Designing a minibinder against 2-C-methyl-D-erythritol 4-phosphate cytidylyltransferase from Cereibacter sphaeroides

Target sequence: MTTAAIIVAAGRGTRAGGDLPKQWQPLAGRPVLAHTLAAFRAAAGVSRTLLVIHPDDRARAEALPGVAEGKVELVEGGASRDASVRNALEALAGAGIERVLIHDGARPLVAPGLIARTLAALESAPGAAPAVPVSDALWRGEGGRVVGTQDRTGLFRAQTPQAFRYEAILAAHRAHPGGAADDVEVARAAGLEVAIVEGCEDNLKVTYPGDFARAERLLALAAGL

Starting binder sequence: MTDTEALYLIYQYKKYIMENPNNKSYRENALELFKEALDDIEDEEVLELLRATIKEIEEELAK

Backbone model:
């Protein structure tokens, strides 16, 4: 089955510090996004990779490994995450793509096994996504006080890549009013079942300065350093 | 690609292929990436491991 990866990297947030958005900041001497792209270059069954960028980042993106060689295709993002994903889905229209993986550009340490089991779950559902069970107690807070608790039974922390049958998720995005937090929300609004697959704590989204330090340590440990 | 990145990717490759030894698509994609990395790697021990990994993949794909 023909599979495309959509890497979402159009955000302009600088919550990680500095003048660059988090996906462009260095991790082990290269942009976070370079690591993310390498993971999908190796991924089983992925034949096309689309990188969704802010228009202001085009020159920077053209310097990434694989872009000049035609291994990574650039798509300009929209006003929101869901608009950016839709732009990439529309760019694939008529290309014979059967499955898509939609992935946060700021998740550089996604393992090949996680990608593979997420795709495999599409045999039994129109959508699949990795998640980690909530293990800590959950509270509702107001004004610096705990005002309630939440039963964590059956609750998960969502991750990417989120996998879908292409035509189903394209139709779901076309029908969706916008403002979704992720593509599982879009799929669910269209009535698509989404299977939960086993996620991984090491598949972190690099957002804050502490996340960079953790990602650096994970790279070093895997490298035997 | 840096020496650390190459070691990380080799680790991920070996971990995955141990459990999925017949995944030709993964081997083909990893091979292409590892061959590209040869021009970037400076550490001789990392180069030695990278070359050995490439040879192993090429031998497996030839079966």
């Amino acid at each position: 089955m023909t599979t495309a990866a959509i890497i979402v990297a159009a955000g302009r947030g600088t919550r990680a510090g500095g003048d660059l958005p988090k996906q462009w900041q260095p991790l082990a001497g290269r942009p976070v996004l370079a690591h993310t792209l390498a993971a999908f270059r190796a991924a089983a069954g992925v034949s096309r990779t689309l990188l969704v960028i802010h228009p202001d980042d085009r020159a920077r993106a053209e310097a990434l490994p694989g872009v000049a060689e035609g291994k990574v295709e650039l798509v300009e993002g929209g006003a929101s995450r869901d608009a950016s994903v839709r732009n990439a889905l529309e760019a694939l229209a008529g290309a014979g793509i059967e499955r898509v993986l939609i992935h946060d550009g700021a998740r550089p340490l996604v393992a090949p096994g996680l990608i593979a089991r997420t795709l495999a779950a599409l045999e039994s559902a129109p959508g699949a996504a990795p998640a980690v069970p909530v293990s800590d107690a959950l509270w509702r807070g107001e004004g610096g006080r705990v005002v309630g608790t939440q039963d964590r039974t059956g609750l998960f922390r969502a991750q990417t890549p989120q996998a879908f049958r292409y035509e189903a998720i394209l139709a779901a995005h076309r029908a969706h009013p916008g403002g979704a937090a992720d593509d599982v929300e879009v799929a669910r609004a269209a009535g698509l079942e989404v299977a939960i697959v086993e996620g991984c704590e090491d598949n972190l989204k690099v957002t804050y300065p502490g996340d960079f330090a953790r990602a650096e340590r994970l790279l070093a440990l895997a490298a035997g350093l | 690609m840096t020496d650390t990145e190459a070691l990380y990717l080799i680790y991920q490759y070996k971990k995955y292929i141990m459990e999925n030894p017949n995944n030709k698509s993964y081997r083909e994609n990893a091979l292409e990436l590892f061959k590209e990395a040869l021009d970037d790697i400076e550490d001789e021990e990392v180069l030695e491991l990278l070359r050995a990994t490439i040879k192993e993949i090429e031998e497996e794909l030839a079966k």

Every structure here, and every gain, loss or tie, is a computed estimate rather than a measurement.

We begin with Y16W, on the binder's first helix, where Y16 lies against the target's P112, G113 and A116. Is this swap predicted to be good or bad for binding? Bad. Tryptophan meets the same residues, and although binder L33 picks up target A38, the design does worse. The larger ring may be more than this patch of small residues can use.

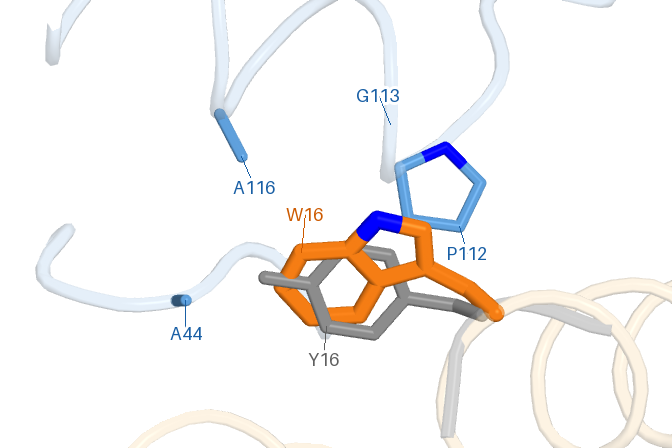
Y16W beside target P112, G113 and A116, with the old side chain gray, the new one orange and the target's residues blue. Here and below, any dashes link polar atoms that lie close in one sampled model; the text goes by what most predictions agree on, which may be fewer bonds.

On the second helix, binder E32 forms a salt bridge with target K71. Is the E32S variant modelled as a poorer binder than the starting design? No, an equivalent one. Serine gives up the bridge and hydrogen-bonds to target R41, perhaps an even trade. We keep the glutamate.

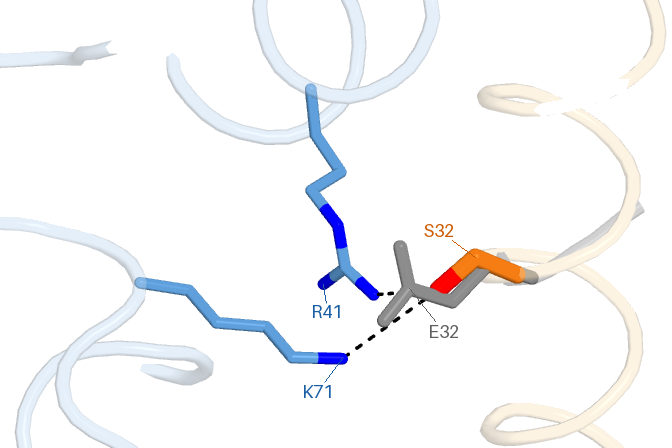
E32S with target R41 and K71.

Binder N29, on the same helix, rests against target A42 and hydrogen-bonds to the backbone of A43. Would you expect N29L to be beneficial, detrimental or neutral? Strongly detrimental: the prediction no longer places the binder with any certainty. That leaves no contacts to trust, but leucine cannot make the amide's hydrogen bond, which may anchor this helix.

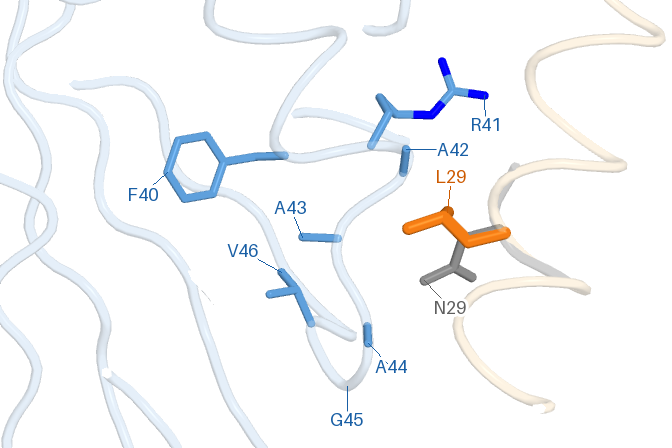
N29L laid onto the earlier design's pose, beside target residues F40 to V46.

Binder L9, on the first helix, only grazes target A38. Would taking L9F improve predicted binding? Yes, and it becomes the best design so far. Phenylalanine covers target A38 and A39, and binder L33 also settles against A38, though binder Y8 loses a hydrogen bond to the backbone of target L109. Alanines leave a shallow nonpolar surface, which the broad ring probably covers more fully.

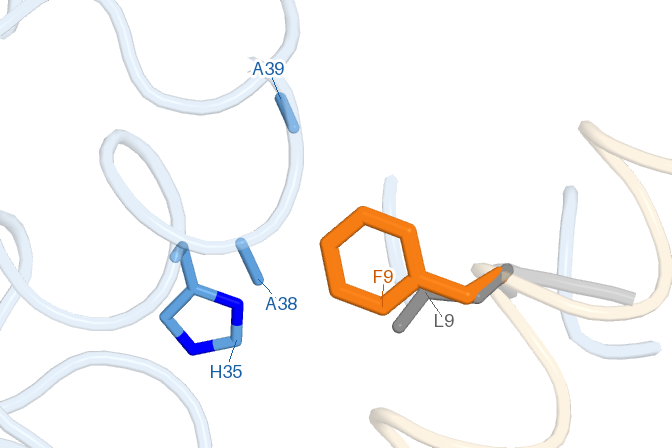
L9F with target H35, A38 and A39.

The next step returns to binder E32, which leans on target K71 and pairs with its charge. Is E32T good or bad for computed binding? Very bad. Threonine merely brushes target R41. Elsewhere, binder Y8 regains its hydrogen bond, Y11 replaces T4 against target L225, and binder Y26 leaves target A44. Unlike serine, threonine gets no bond in exchange for the bridge, and its branched side chain suits helices poorly. Either may contribute, though serine was tried before F9 arrived.

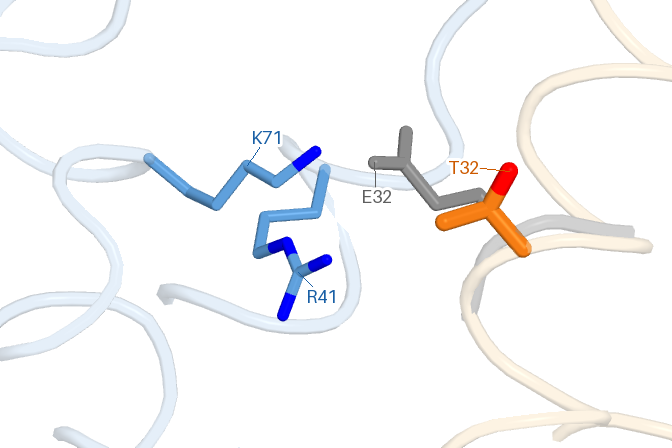
E32T with target R41 and K71.

Binder Y11 sits against A222, near the end of the target chain. Does Y11Q make a poorer binder in the prediction than the best design so far? No, a comparable one. Glutamine hardly reaches A222, which suggests that the ring's contact is worth little. Tyrosine stays.

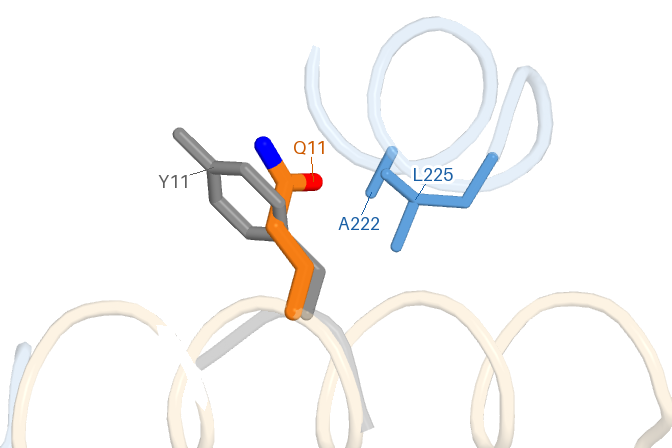
Y11Q with target A222 and L225.

Now take T4I/A30I, with a swap on each helix. Binder T4 touches target L219 and L225, while binder A30 just skims target A42. Is the predicted effect beneficial, detrimental or neutral? Beneficial, and both swaps are carried forward. I4 keeps the leucines and adds target A220, I30 presses against A42, and binder Y8 hydrogen-bonds to the L109 backbone again. Both isoleucines plausibly bury more nonpolar surface, but we cannot divide the credit.

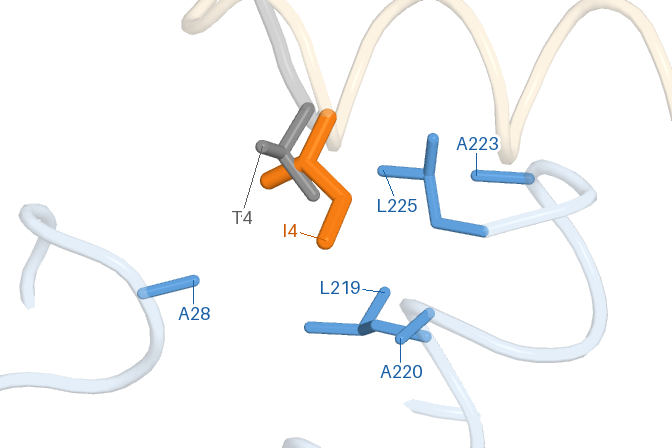
T4I with target L219, A220, A223 and L225.

Binder F9 covers target A38 and A39. Would moving to F9Y improve modelled binding? No, it is a setback. Tyrosine keeps those contacts and adds hydrogen bonds to the backbone of target H35 and A39, so the contacts alone don't explain the loss. Perhaps stripping water from the hydroxyl costs more than the bonds repay.

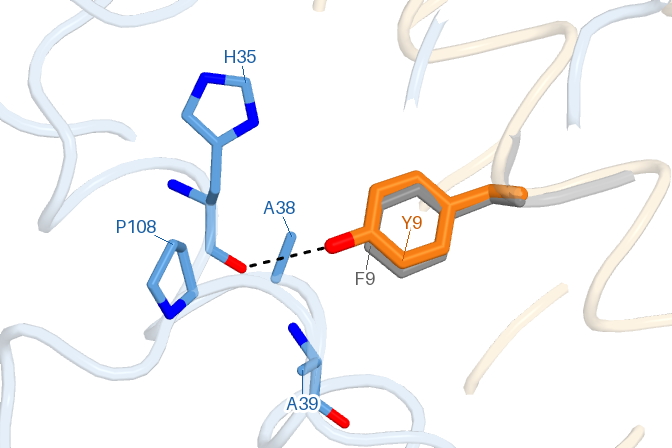
F9Y with target H35, A38 and A39.

Binder Q12, on the first helix, touches target P112. Should we expect Q12R to be good or bad for binding? Neither. Arginine keeps P112, reaches target A111 and hydrogen-bonds to the L109 backbone, while binder N29 gains a bond to the backbone of target V46. The cost of pinning down a long, flexible side chain may cancel these gains. We keep glutamine.

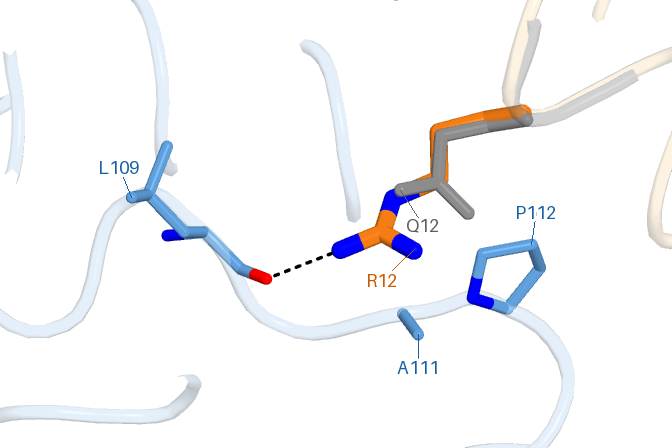
Q12R with target L109, A111 and P112.

Back to binder Y16, lying over target P112, G113 and A116. Is Y16F predicted to bind more poorly than the best design so far? No, it is predicted to bind better, and we adopt it. The ring's partners are unchanged, and binder N29 gains the bond to the V46 backbone. Taken with the tryptophan result, this suggests that the patch prefers a compact, wholly nonpolar ring.

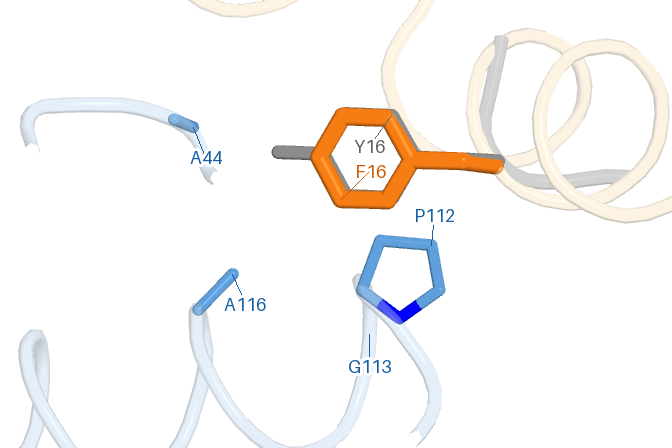
Y16F with target P112, G113 and A116.

Consider E5Q/Y8I, both on the first helix. Binder E5 forms a salt bridge with target R30 and a hydrogen bond with H35, and binder Y8 contacts target L109, L219 and A222. Which describes the computed effect: beneficial, detrimental or neutral? Detrimental. Q5 still touches H35 but makes neither polar link, and I8 trades L109 for A223. Binder I4 and Y11 lose contacts near the target's C-terminus, while F9 and L33 gain some around target A42. The missing charge, the missing ring or both could be responsible.

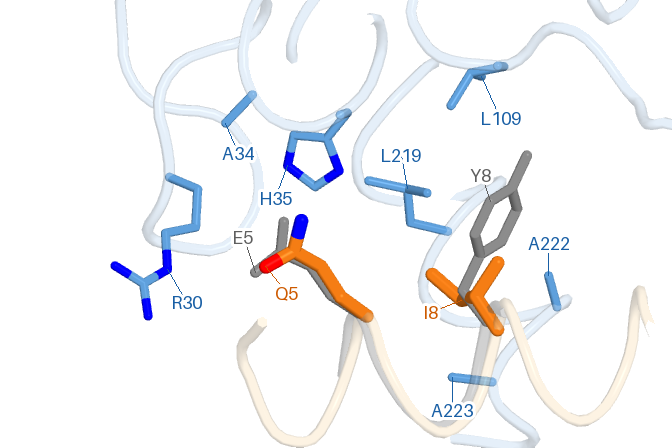
E5Q/Y8I with target R30, H35, L109, L219, A222 and A223.

In L7A/F16L, two side chains on the first helix shrink. Binder L7 touches target A223, and F16 spans target P112, G113 and A116. Would this pair improve predicted binding? No, it is a large setback. A7 still meets A223, but L16 holds only P112. Binder N29 loses its bond to V46, though S25 gains contact with target A44. Poorer coverage at position 16 is a plausible cause, but the alanine may share the blame.

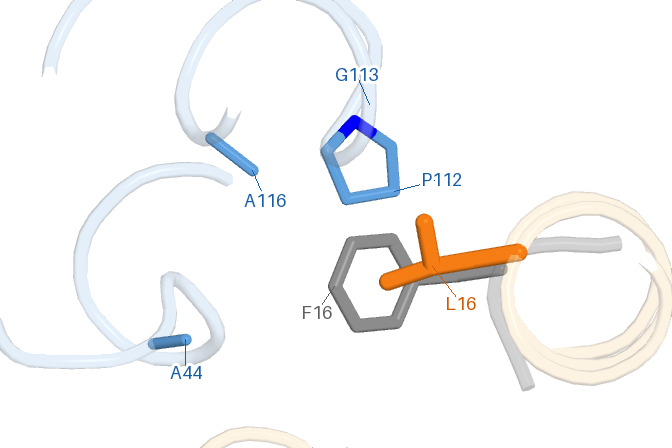
F16L with target P112, G113 and A116.

What about L7I/N29I? Binder L7 meets target A223, and binder N29 rests on target A42 while bonding to the backbone of A43 and V46. Is the pair good or bad for modelled binding? Very bad. The isoleucines keep A223 and A42, but the backbone bonds vanish, as does the one from binder S25 to target G45. Several other contacts shift, and a new salt bridge from binder E36 to target K71 does not rescue the design. The earlier N29L result points toward the lost amide, although L7I is untested alone.

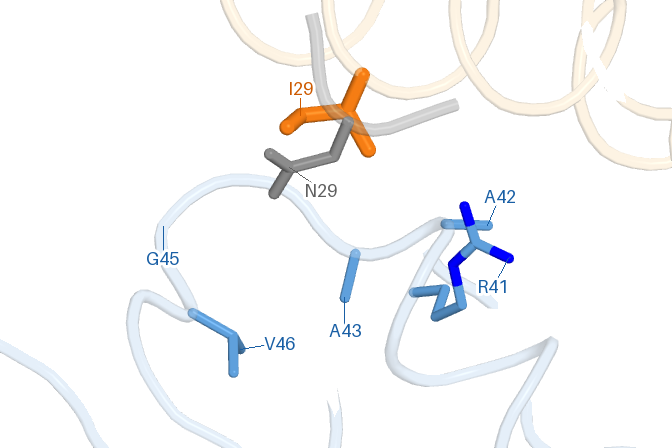
N29I with target A42, A43, G45 and V46.

N29E puts an acid of roughly similar shape where binder N29 bonds to the backbone of target A43 and V46. Do you expect a poorer binder than the best design so far? Yes, the prediction is far poorer. Glutamate touches A42 but makes neither bond, and binder Y26, I30 and L33 lose contacts too. A carboxylate cannot donate hydrogen bonds, and neither can leucine or isoleucine, so the target's loop probably needs asparagine's donor group.

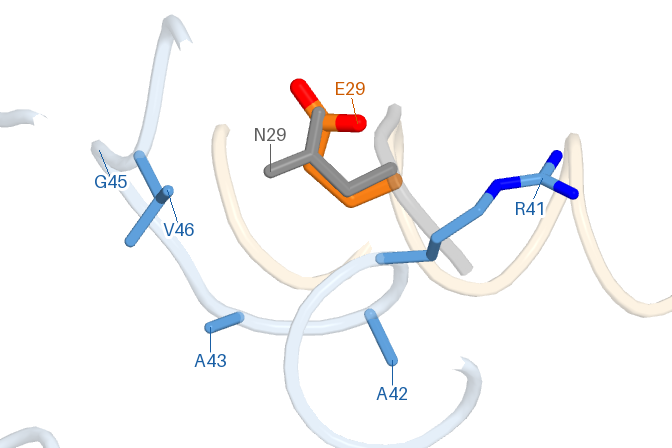
N29E with target A42, A43, G45 and V46.

Next comes F9M/I30V, where binder F9 covers target A38 and A39 and binder I30 meets target A42. Is it beneficial, detrimental or neutral for predicted binding? Neutral, so F9 and I30 remain. Methionine makes only glancing contact with A38 and A42, valine keeps A42, and binder L33 moves from A38 to target R41 and A42. Such repacking may make up for the lost ring.

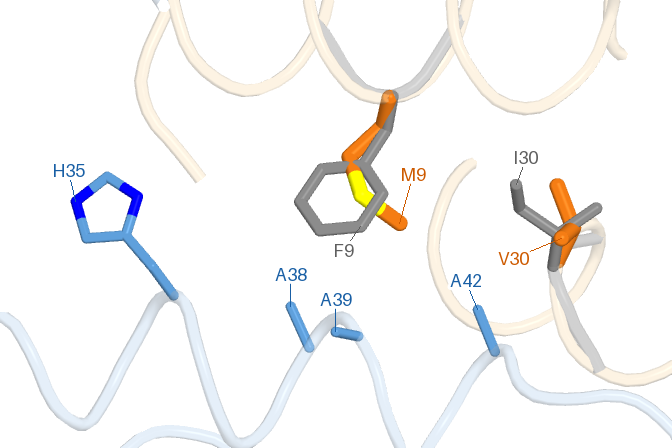
F9M/I30V with target A38, A39 and A42.

E5K reverses the charge of binder E5, the partner of target R30 and H35. Would it improve computed binding over the best design so far? No, it is a severe setback. Lysine still touches H35, but the salt bridge and hydrogen bond are gone. Its positive charge probably repels R30, and the result fits the decline seen with E5Q/Y8I.

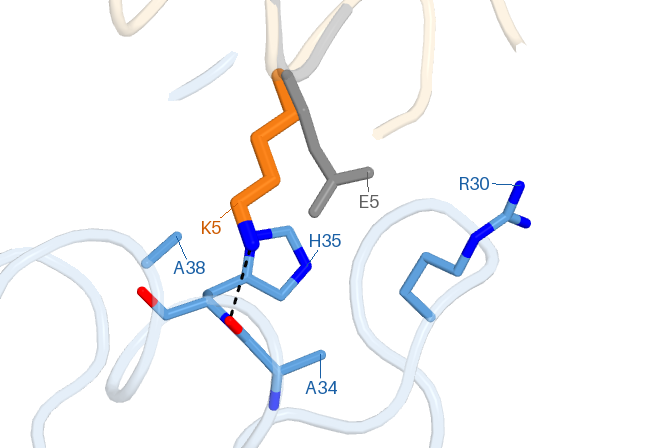
E5K with target R30 and H35.

The best design overall carries T4I/L9F/Y16F/A30I. It is predicted to bind far better than the start, and its interface is modelled with confidence.

Final binder sequence: MTDIEALYFIYQYKKFIMENPNNKSYRENILELFKEALDDIEDEEVLELLRATIKEIEEELAK

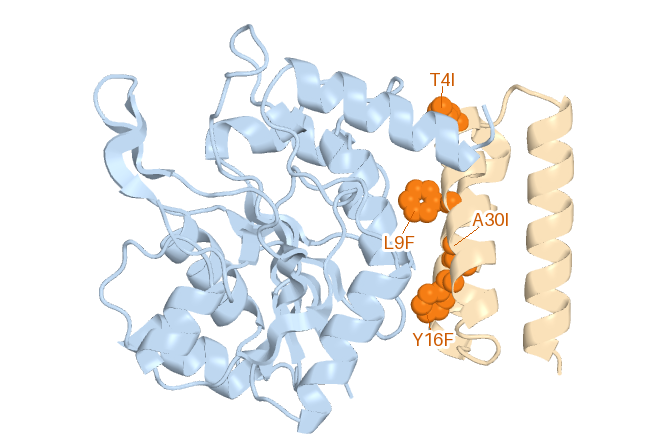
The whole final complex, with the target pale blue, the binder pale orange and the side chains that differ from the start as orange spheres.

So what does this target want? The predictions favor nonpolar side chains over its alanine-rich surfaces. That means phenylalanine at binder position 16 for target P112, G113 and A116, and at position 9 for target A38 and A39, though methionine there ties when paired with valine at 30. Isoleucines at binder positions 4 and 30, which helped as a pair, cover the target's L219 region and A42. Binder L7 and Y8 also meet the target's C-terminal helix, but neither was changed alone.

The predictions also favor particular polar partners: binder N29 for the backbone of the target's A43 to V46 loop, and an acid at binder position 5 for target R30 and H35. Binder positions 11 and 12 appear more forgiving, and position 32 accepts glutamate or serine. They argue against tyrosine at 9 or 16, tryptophan at 16, threonine at 32, lysine at 5, and any replacement for N29 that gives up its backbone hydrogen bonds.